# Antibody Fv variants against a putative pterin-4-alpha-carbinolamine dehydratase

The binder covered a surface formed mainly by two helices of putative pterin-4-alpha-carbinolamine dehydratase 2 from Cupriavidus pinatubonensis. One helix lay near the N-terminus, flanked by loops, and the other near the C-terminus. All structures were modeled rather than measured, so each effect on binding should be read as a prediction.

Target sequence: MTPLSPQARATLLAELPGWTDVDNRDAIQKRFTFPDFNAAFAFMTRVAIQAEKADHHPEWFNVYNRVDITLSTHDANGLTQRDIDLAHFIERAAASLRVE

Starting Fv: VH: QVQLVQSGAEVKKPGASVKVSCKASGYTFTDYGMHWVRQAPGQGLEWIGYILPKYGLIYYNQKFKNRVTMTRDTSTSTAYMELSRLRSEDTAVYYCARLIVDESRSNELYMIWGQGTTLTVSS VL: DIQMTQSPSSLSASVGDRVTITCKASQSVSFFGVNLLNWYQQKPGKAPKLLIYAASILQSGVPSRFSGSGSGTDFTLTISPVQAEDFATYYCQQTPRFPITFGAGTKLELK

Folding the sequences together gives this model.
């Protein structure tokens, strides 16, 4: 599996606001903050179910209402369309749980 | 062949709403996002927003917040943009456009535009 | 919002001329190490047509007489030699920062 070219990577990430590079890795990361732990855990649960369906899983860390997510495709040694698709789902899931 | 085909011209009065459609063919509708852009007569291009059909993820230009609604119907491969509380300055050609990454050609980028939908808002 | 300033707003040229159009962004359009600056051609009554993406990469099917250069905030579209079909309006566009913004356009007219 081949990682995205620099131009394709940048272009696709422009349609996905708020993600940043991870130092010394071909990977992207974003921090999500929710009203409380209940919302953060619900977010993680939705993402986990989708990740298993897609057979593509994030690296992540949670403390209370904060979830830090890192995406990369291990088999490609870099970012692929699979990471972009999961990032879009993550954004949709986050948006639905921030609206009261 | 990849195409975006838009609905026909519209004439509306101030205060009304308009809903423009954009039907995609020649590739999977849900794989790529859709941008909406408008151009007033004799003027430049103005971005309205972006929708990703797969998950319904939407980003609006703040200028149009609360007046624009973007939706999609994945069963018909059609995106929609609705603009409400129309004013005379909303008179423009409205375009849908999408960026495609062709993985089979070394991730080559393509930009596809609809033919445009003319909206005239007048009393 | 990133302001995109194009110059000139219009210019006249003859077939065979070399034409240069500039575009300046109010902030860097470098994004993940790539200059996300596009150039479009638009003819009356038609949708814009992408010529160049990522500042310098020619869209497939676009003649090699079109070229793009620049980085960060300062960009140039060059047409050499100008052909009859090149009389149109040209727009630059930045994509890394929502809202996506365009230059005001440069109209290239036959002298």
């Amino acid at each position: 599996m081949t990682p995205l070219s620099p131009q394709a990577r940048a272009t696709l990430l422009a349609e996905l606001p708020g993600w940043t590079d991870v130092d010394n890795r071909d990977a992207i990361q974003k921090r999500f903050t929710f009203p409380d732990f209940n919302a953060a855990f619900a977010f993680m649960t939705r993402v986990a179910i989708q990740a298993e369906k897609a057979d593509h899983h994030p690296e992540w860390f949670n403390v209370y209402n904060r979830v830090d997510i890192t995406l990369s495709t291990h088999d490609a040694n870099g970012l692929t369309q699979r990471d972009i698709d999961l990032a879009h789902f993550i954004e949709r899931a986050a948006a639905s749980l921030r609206v009261e | 062949q990849v195409q975006l085909v838009q609905s026909g011209a519209e004439v509306k009065k101030p205060g009304a709403s308009v809903k423009v459609s954009c039907k995609a063919s020649g590739y999977t509708f849900t794989d790529y996002g859709m941008h909406w852009v408008r151009q007033a007569p004799g003027q430049g291009l103005e971005w309205i927003g972006y929708i990703l059909p797969k998950y319904g993820l939407i980003y609006y230009n703040q200028k149009f917040k609360n007046r624009v609604t973007m939706t999609r119907d994945t069963s018909t491969s059609t995106a929609y943009m609705e603009l409400s509380r129309l004013r005379s300055e909303d008179t423009a050609v409205y375009y849908c456009a999408r960026l495609i990454v062709d993985e089979s050609r070394s991730n080559e980028l393509y930009m596809i535009w609809g033919q445009g939908t003319t909206l005239t808002v007048s009393s | 919002d990133i302001q995109m300033t194009q110059s000139p707003s219009s210019l006249s040229a003859s077939v065979g001329d070399r034409v240069t159009i500039t575009c300046k962004a109010s902030q860097s359009v470098s994004f993940f190490g790539v200059n996300l600056l596009n150039w479009y051609q638009q003819k009356p009554g038609k949708a814009p047509k992408l010529l160049i993406y990522a500042a310098s990469i020619l869209q497939s099917g676009v003649p090699s007489r079109f070229s793009g250069s620049g980085s960060g905030t300062d960009f140039t579209l060059t047409i050499s030699p100008v052909q009859a079909e090149d009389f149109a309006t040209y727009y630059c566009q930045q994509t890394p920062r929502f809202p996506i913004t365009f230059g005001a356009g440069t109209k290239l007219e036959l002298k």

Numbering is sequential along each chain. Binder residues are marked VH or VL, and the parent is the best design at the time of each step.

## CDR-H2 and CDR-L1 across the two helices

Step 1 changed VH tyrosine 55 to arginine, VH asparagine 107 to leucine and VL phenylalanine 31 to valine. Predicted affinity fell sharply. In the parent, VH Tyr55 in CDR-H2 hydrogen-bonded to target Asp85 and lay against His88, Phe89 and Arg92 of the same helix. VH Asn107 touched target Leu4, and VL Phe31 covered target Leu13 and Ala14. The variant could not be placed reliably, so its contacts offered no explanation, although trading a ring for a positive charge beside target Arg92 may have contributed.

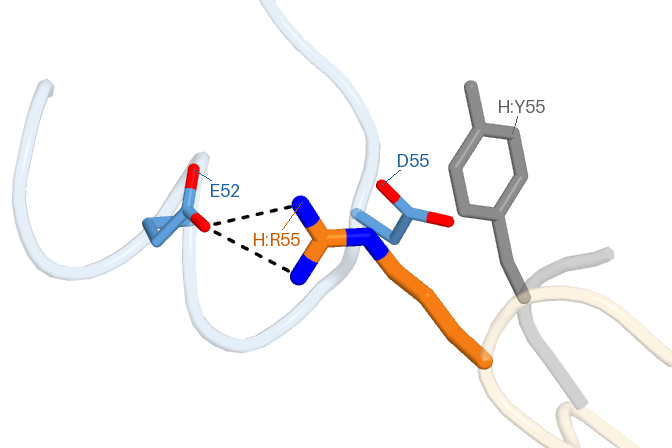
VH tyrosine 55 to arginine near target Glu52 and Asp55, with the parent overlaid on the variant's pose (old side chain gray, new orange, target blue). In every panel, a dashed line is a polar contact in that particular model; some don't hold up in repeat predictions, and the text doesn't count them.

Step 2 changed VH leucine 52 to tyrosine, VH lysine 54 to glutamate and VL phenylalanine 32 to leucine. The variant ranked slightly higher and became the parent. VH Tyr52 kept leucine's contact with target His88 and added a hydrogen bond to target Asp85, while VH Glu54 gave up the salt bridge to that aspartate. VL Leu32 touched the same residues as the phenylalanine had. New hydrogen bonds, including one from VH Tyr50 to target His88, may have narrowly outweighed the lost charge pair.

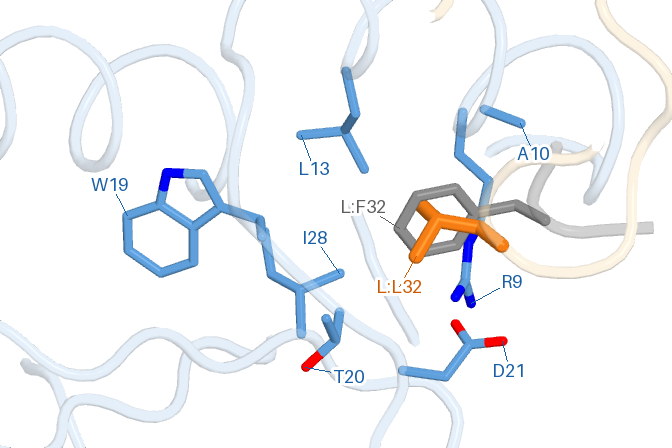
VL phenylalanine 32 to leucine among target Ala10, Leu13, Thr20 and Asp21.

## The VL loops along the N-terminal helix

Step 3 combined VH asparagine 107 to aspartate, VL phenylalanine 31 to leucine and VL phenylalanine 98 to valine, and ranked far lower. VH Asp107 in CDR-H3 lost a hydrogen bond to the backbone of target Thr2 and the contact with target Leu4. In CDR-L3, the short VL Val98 no longer reached target Glu15. VL Leu31 still met target Leu13 and Ala14, but not Ala10.

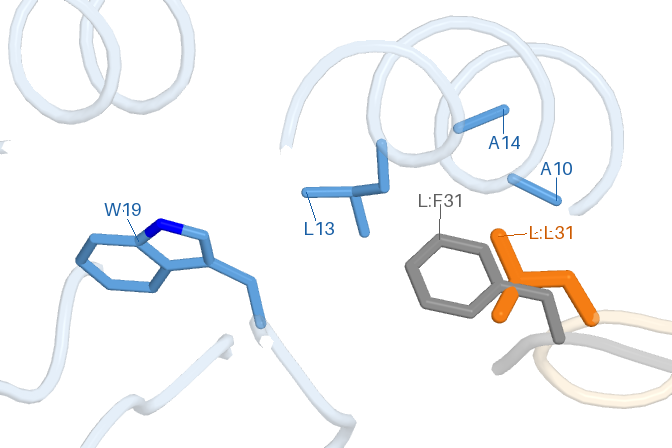
VL phenylalanine 31 to leucine beside target Ala10, Leu13, Ala14 and Trp19.

In step 4, VL phenylalanine 31 to leucine alone left predicted affinity about level, and the parent was kept. The ring had spanned target Ala10, Leu13 and Ala14, whereas leucine reached only Ala14. This tolerance suggested that the fall in step 3 involved VH Asp107, VL Val98 or both.

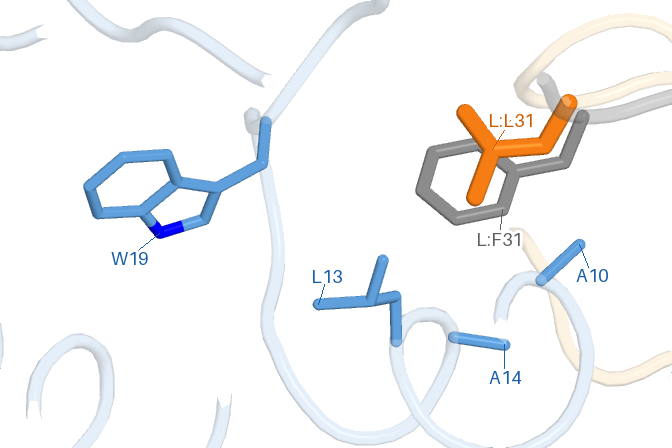
VL phenylalanine 31 to leucine, shown with target Ala10, Leu13 and Ala14.

Step 5, VL threonine 95 to tyrosine in CDR-L3, ranked about the same and was not retained. Threonine had only grazed target Ala14, while tyrosine lay against target Thr11 and hydrogen-bonded to it. Small costs elsewhere may have offset this: contacts with target Leu4 and Thr20 were lost, and VH Asp31 came near the like-charged target Asp85.

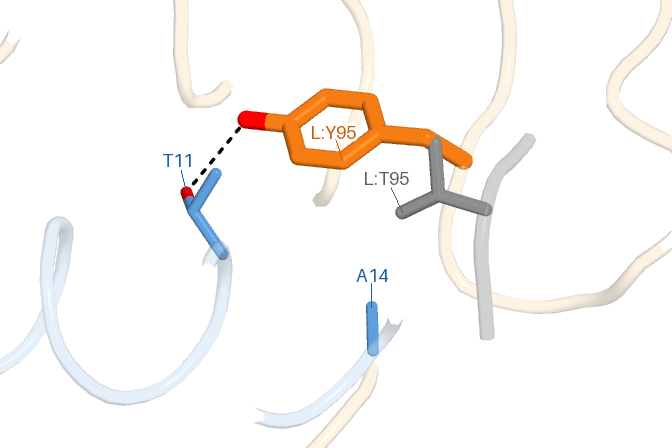
VL threonine 95 to tyrosine next to target Thr11 and Ala14.

Step 6 returned VL leucine 32 to phenylalanine in CDR-L1. Predicted affinity rose, and the change was carried forward. The ring kept leucine's contacts with target Ala10, Leu13, Thr20 and Asp21 and extended to target Trp19 and Ile28. The larger, flat side chain probably better filled this partly hydrophobic recess between helix, loop and strand.

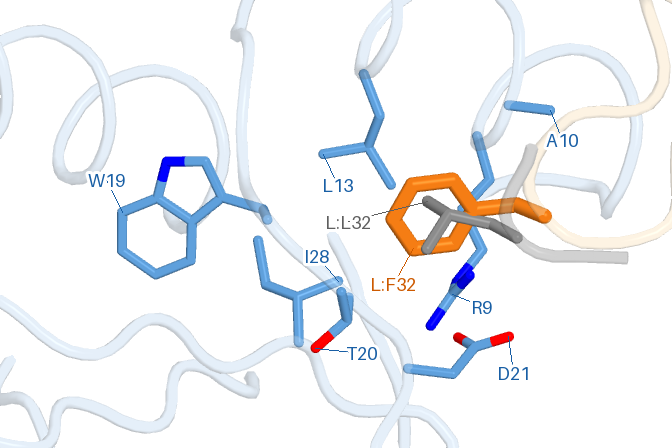
VL leucine 32 to phenylalanine among target Leu13, Trp19, Asp21 and Ile28.

Step 7 changed VH leucine 99 to tyrosine, VL phenylalanine 32 to leucine and VL isoleucine 100 to phenylalanine. The ranking hardly moved, so the parent stayed. VH Tyr99 in CDR-H3 touched target Leu12 as well as Thr11, and VL Phe100 brushed target Ala14 and Glu15, where isoleucine had made no lasting contact. VL Leu32 withdrew from target Trp19 and Ile28. Gains and losses may have canceled.

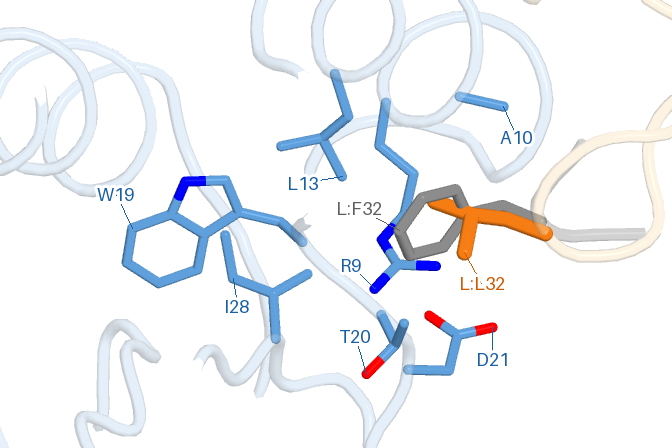
VL phenylalanine 32 to leucine near target Leu13, Trp19 and Ile28.

Step 8 brought together VH leucine 109 to isoleucine, VL serine 30 to leucine and VL phenylalanine 32 to leucine. Predicted affinity was essentially unchanged, and none was kept. Either isomer at VH 109 rested on target Thr11, and neither residue at VL 30 engaged the target. VL Leu32 lost target Trp19, Asp21 and Ile28; the contacts did not explain why this carried no evident cost.

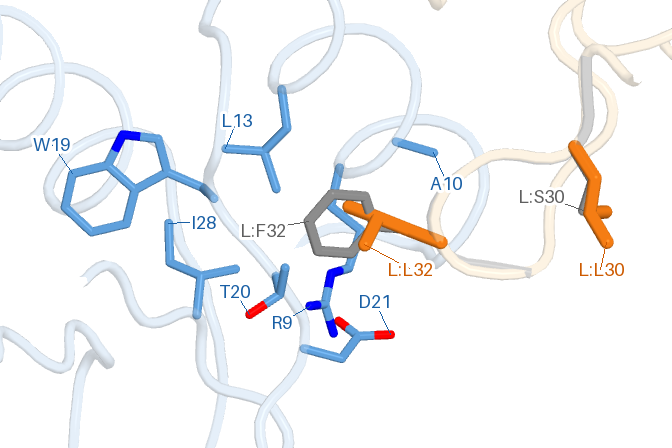
VL phenylalanine 32 to leucine and serine 30 to leucine, with target Ala10, Leu13, Trp19 and Thr20.

## The C-terminal helix and the nonpolar VL contacts

Step 9 changed VH tyrosine 55 to tryptophan, VL phenylalanine 31 to isoleucine and VL proline 96 to leucine. It ranked lower than the parent. VH Trp55 preserved much of tyrosine's footprint but lost its hydrogen bond to target Gln50 and its packing against target Arg92. VL Ile31 left target Leu13 and Ala14, and neighboring VL Phe32 lost target Trp19 and Ile28. VL 96 remained marginal. The beta-branched isoleucine may have disturbed CDR-L1, though its effect was not isolated.

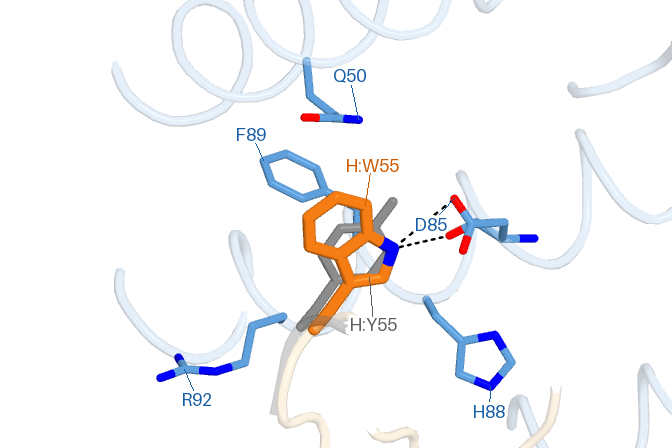
VH tyrosine 55 to tryptophan against target Gln50, Asp85, His88, Phe89 and Arg92.

With VH leucine 57 to histidine, VH glutamate 103 to lysine and VL phenylalanine 32 to asparagine in step 10, predicted affinity fell. VH His57 gained a hydrogen bond to target His88 but no longer packed against it or target Arg92. VH 103 only skimmed target Gln81 with either charge. VL Asn32 hydrogen-bonded to target Asp21 and abandoned the rest of the recess. The new polar bonds apparently did not repay the lost nonpolar surface.

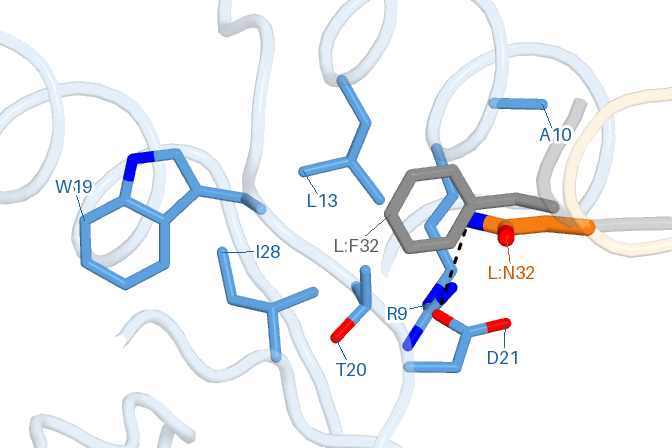
VL phenylalanine 32 to asparagine beside target Leu13, Trp19 and Asp21.

Step 11 changed VL valine 34 to serine, VL proline 96 to valine and VL phenylalanine 98 to isoleucine, and the variant ranked far lower. VL Val34 had sat on target Pro6, Gln7 and Ala10, which serine scarcely reached. VL Ile98 lost the ring's contacts with target Glu15 and Pro17, and VL Val96 lost a faint one with target Ala14. Packing thus thinned at both ends of the N-terminal helix, a plausible cause of so large a fall.

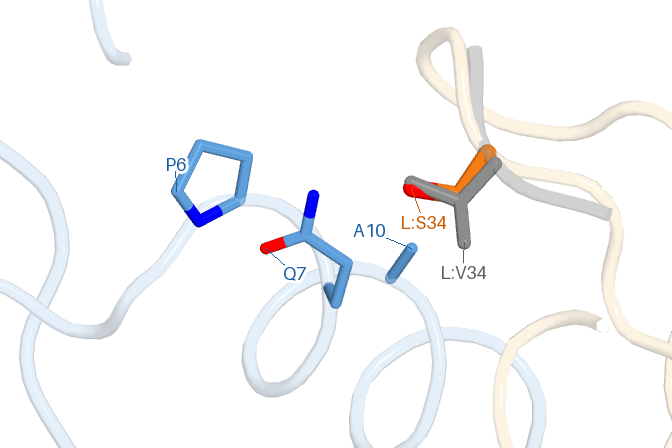
VL valine 34 to serine facing target Pro6, Gln7 and Ala10.

Step 12 introduced VH tyrosine 59 to glycine, VL phenylalanine 31 to lysine and VL phenylalanine 32 to histidine. Predicted affinity fell steeply. Glycine removed the ring that had rested on target Pro17, and VL Lys31 no longer covered target Leu13 and Ala14. VL His32 hydrogen-bonded to target Asp21 but missed target Trp19, Thr20 and Ile28. VH Tyr50 also lost its hydrogen bond to target Glu15. These losses probably added up, but their shares could not be separated.

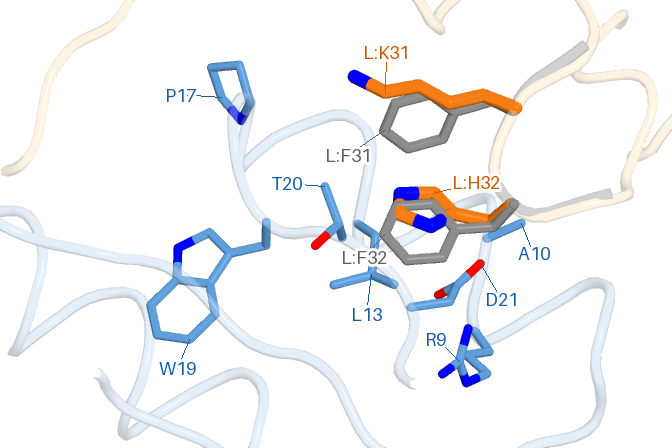
VL phenylalanine 32 to histidine and phenylalanine 31 to lysine, with target Ala10, Leu13, Pro17 and Asp21.

Step 13, the single change of VH tyrosine 52 to serine, ranked lower. Tyrosine had packed against target Asp85 and His88 and hydrogen-bonded to the aspartate. Serine made only glancing contact with target His88, and VH Tyr50 lost its hold on that residue. A hydroxyl alone seemed insufficient without the ring to fill the space and carry it to the carboxylate.

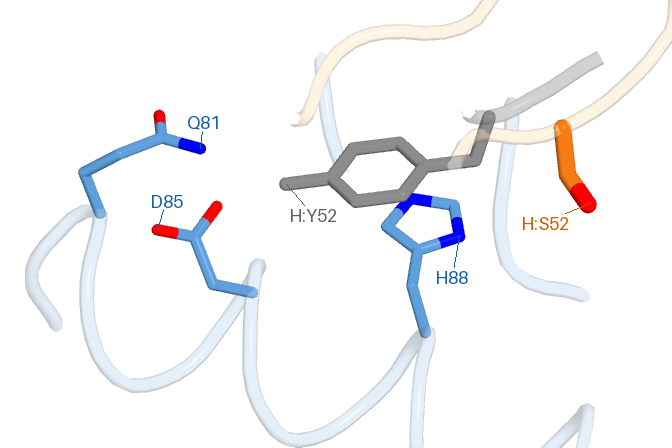
VH tyrosine 52 to serine near target Gln81, Asp85 and His88.

## Target Asp85, the CDR3 loops and the rim

Step 14 changed VH glutamate 54 to lysine, VH leucine 99 to tyrosine and VL isoleucine 100 to phenylalanine. Predicted affinity rose, and this variant replaced the parent from step 6. VH Lys54 restored the salt bridge to target Asp85, where glutamate had offered a like charge. VL Phe100 settled against target Ala14, which isoleucine had not reached, and VH Tyr99 kept leucine's contact with target Thr11. Both the charge pairing and the added packing could have contributed.

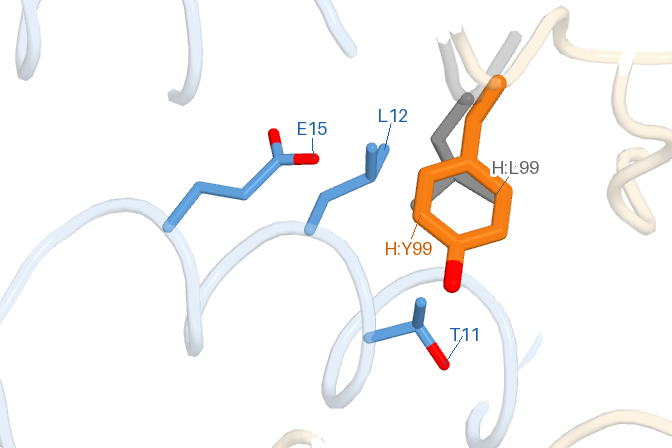
VH leucine 99 to tyrosine beside target Thr11, Leu12 and Glu15.

Step 15 reverted VH tyrosine 99 to leucine and ranked about level, so the parent kept tyrosine. Leucine touched target Thr11 more lightly, while nearby VH Val101 picked up target Ala8 and Leu12. The rise in step 14 therefore more likely came from VH Lys54, VL Phe100 or the pair.

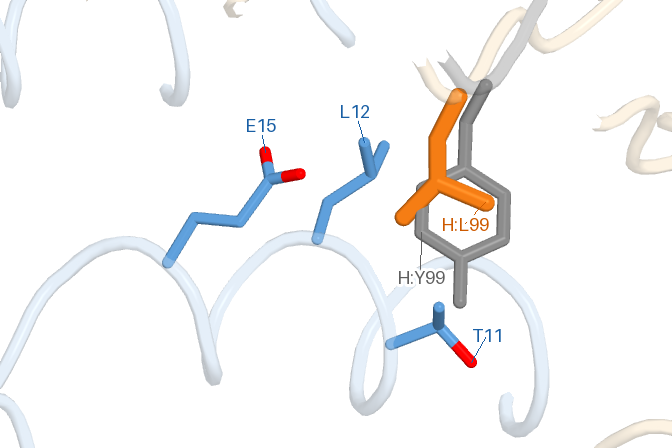
VH tyrosine 99 to leucine beside target Thr11, Leu12 and Glu15.

Step 16 changed VH serine 106 to aspartate, VL serine 30 to leucine and VL phenylalanine 32 to leucine. Predicted affinity held roughly steady, and the parent remained. Neither VH 106 nor VL 30 made a stable target contact before or after. VL Leu32 lost target Trp19 and Ile28, but it and VL Phe31 both gained target Ala10, perhaps in compensation.

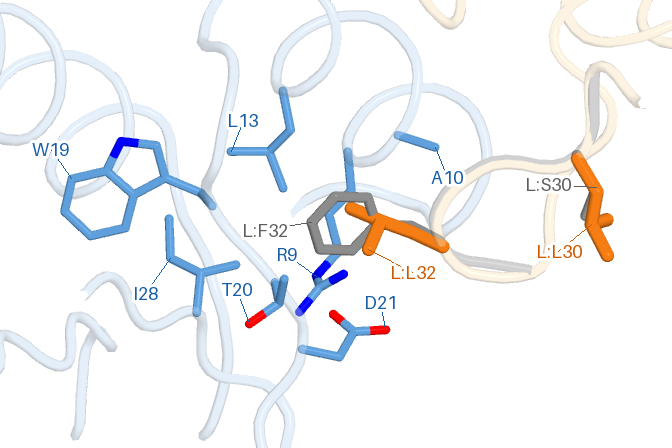
VL phenylalanine 32 to leucine and serine 30 to leucine, with target Ala10, Leu13, Trp19 and Ile28.

## The whole interface

The design from step 14 was the best overall and ranked far higher than the start. Its net changes were VH leucine 52 to tyrosine, VH leucine 99 to tyrosine and VL isoleucine 100 to phenylalanine, and its interface was modeled with confidence.

Final Fv: VH: QVQLVQSGAEVKKPGASVKVSCKASGYTFTDYGMHWVRQAPGQGLEWIGYIYPKYGLIYYNQKFKNRVTMTRDTSTSTAYMELSRLRSEDTAVYYCARYIVDESRSNELYMIWGQGTTLTVSS VL: DIQMTQSPSSLSASVGDRVTITCKASQSVSFFGVNLLNWYQQKPGKAPKLLIYAASILQSGVPSRFSGSGSGTDFTLTISPVQAEDFATYYCQQTPRFPFTFGAGTKLELK

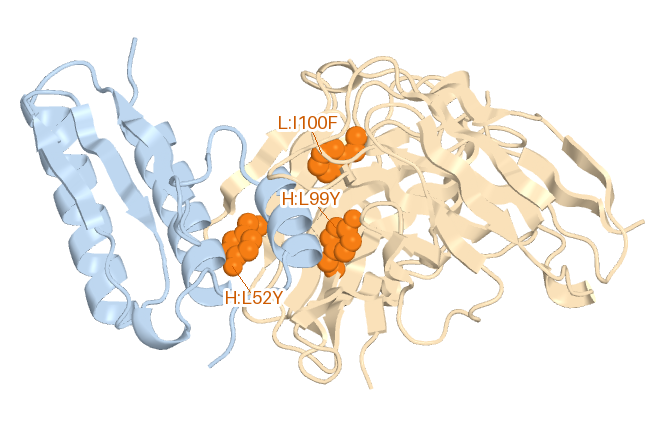
The final complex, with the target pale blue, the binder pale orange and side chains that differ from the start as orange spheres.

On the C-terminal helix, the predictions favored surrounding target Asp85 with hydrogen-bonding tyrosines at VH 52 and 55 and, less certainly, lysine at VH 54, with a nonpolar leucine at VH 57. Along the N-terminal helix and the following loop, they favored hydrophobic cover: phenylalanine or leucine at VL 31, valine at VL 34, and rings at VL 98, VH 59 and possibly VL 100. VH His35 and Tyr50, never varied, supplied hydrogen bonds to target Glu15. At VL 32, phenylalanine ranked above leucine in the only direct comparison, though leucine was tolerated in combinations. VH 99 accepted leucine or tyrosine.

The predictions disfavored shortening VH Tyr52 to serine. From combined changes only, they also argued against polar residues at VL 31, 32 and 34, isoleucine at VL 31, valine or isoleucine at VL 98, and replacement of VH Tyr55 or Asn107. New hydrogen bonds generally fared poorly when they came at the expense of nonpolar packing.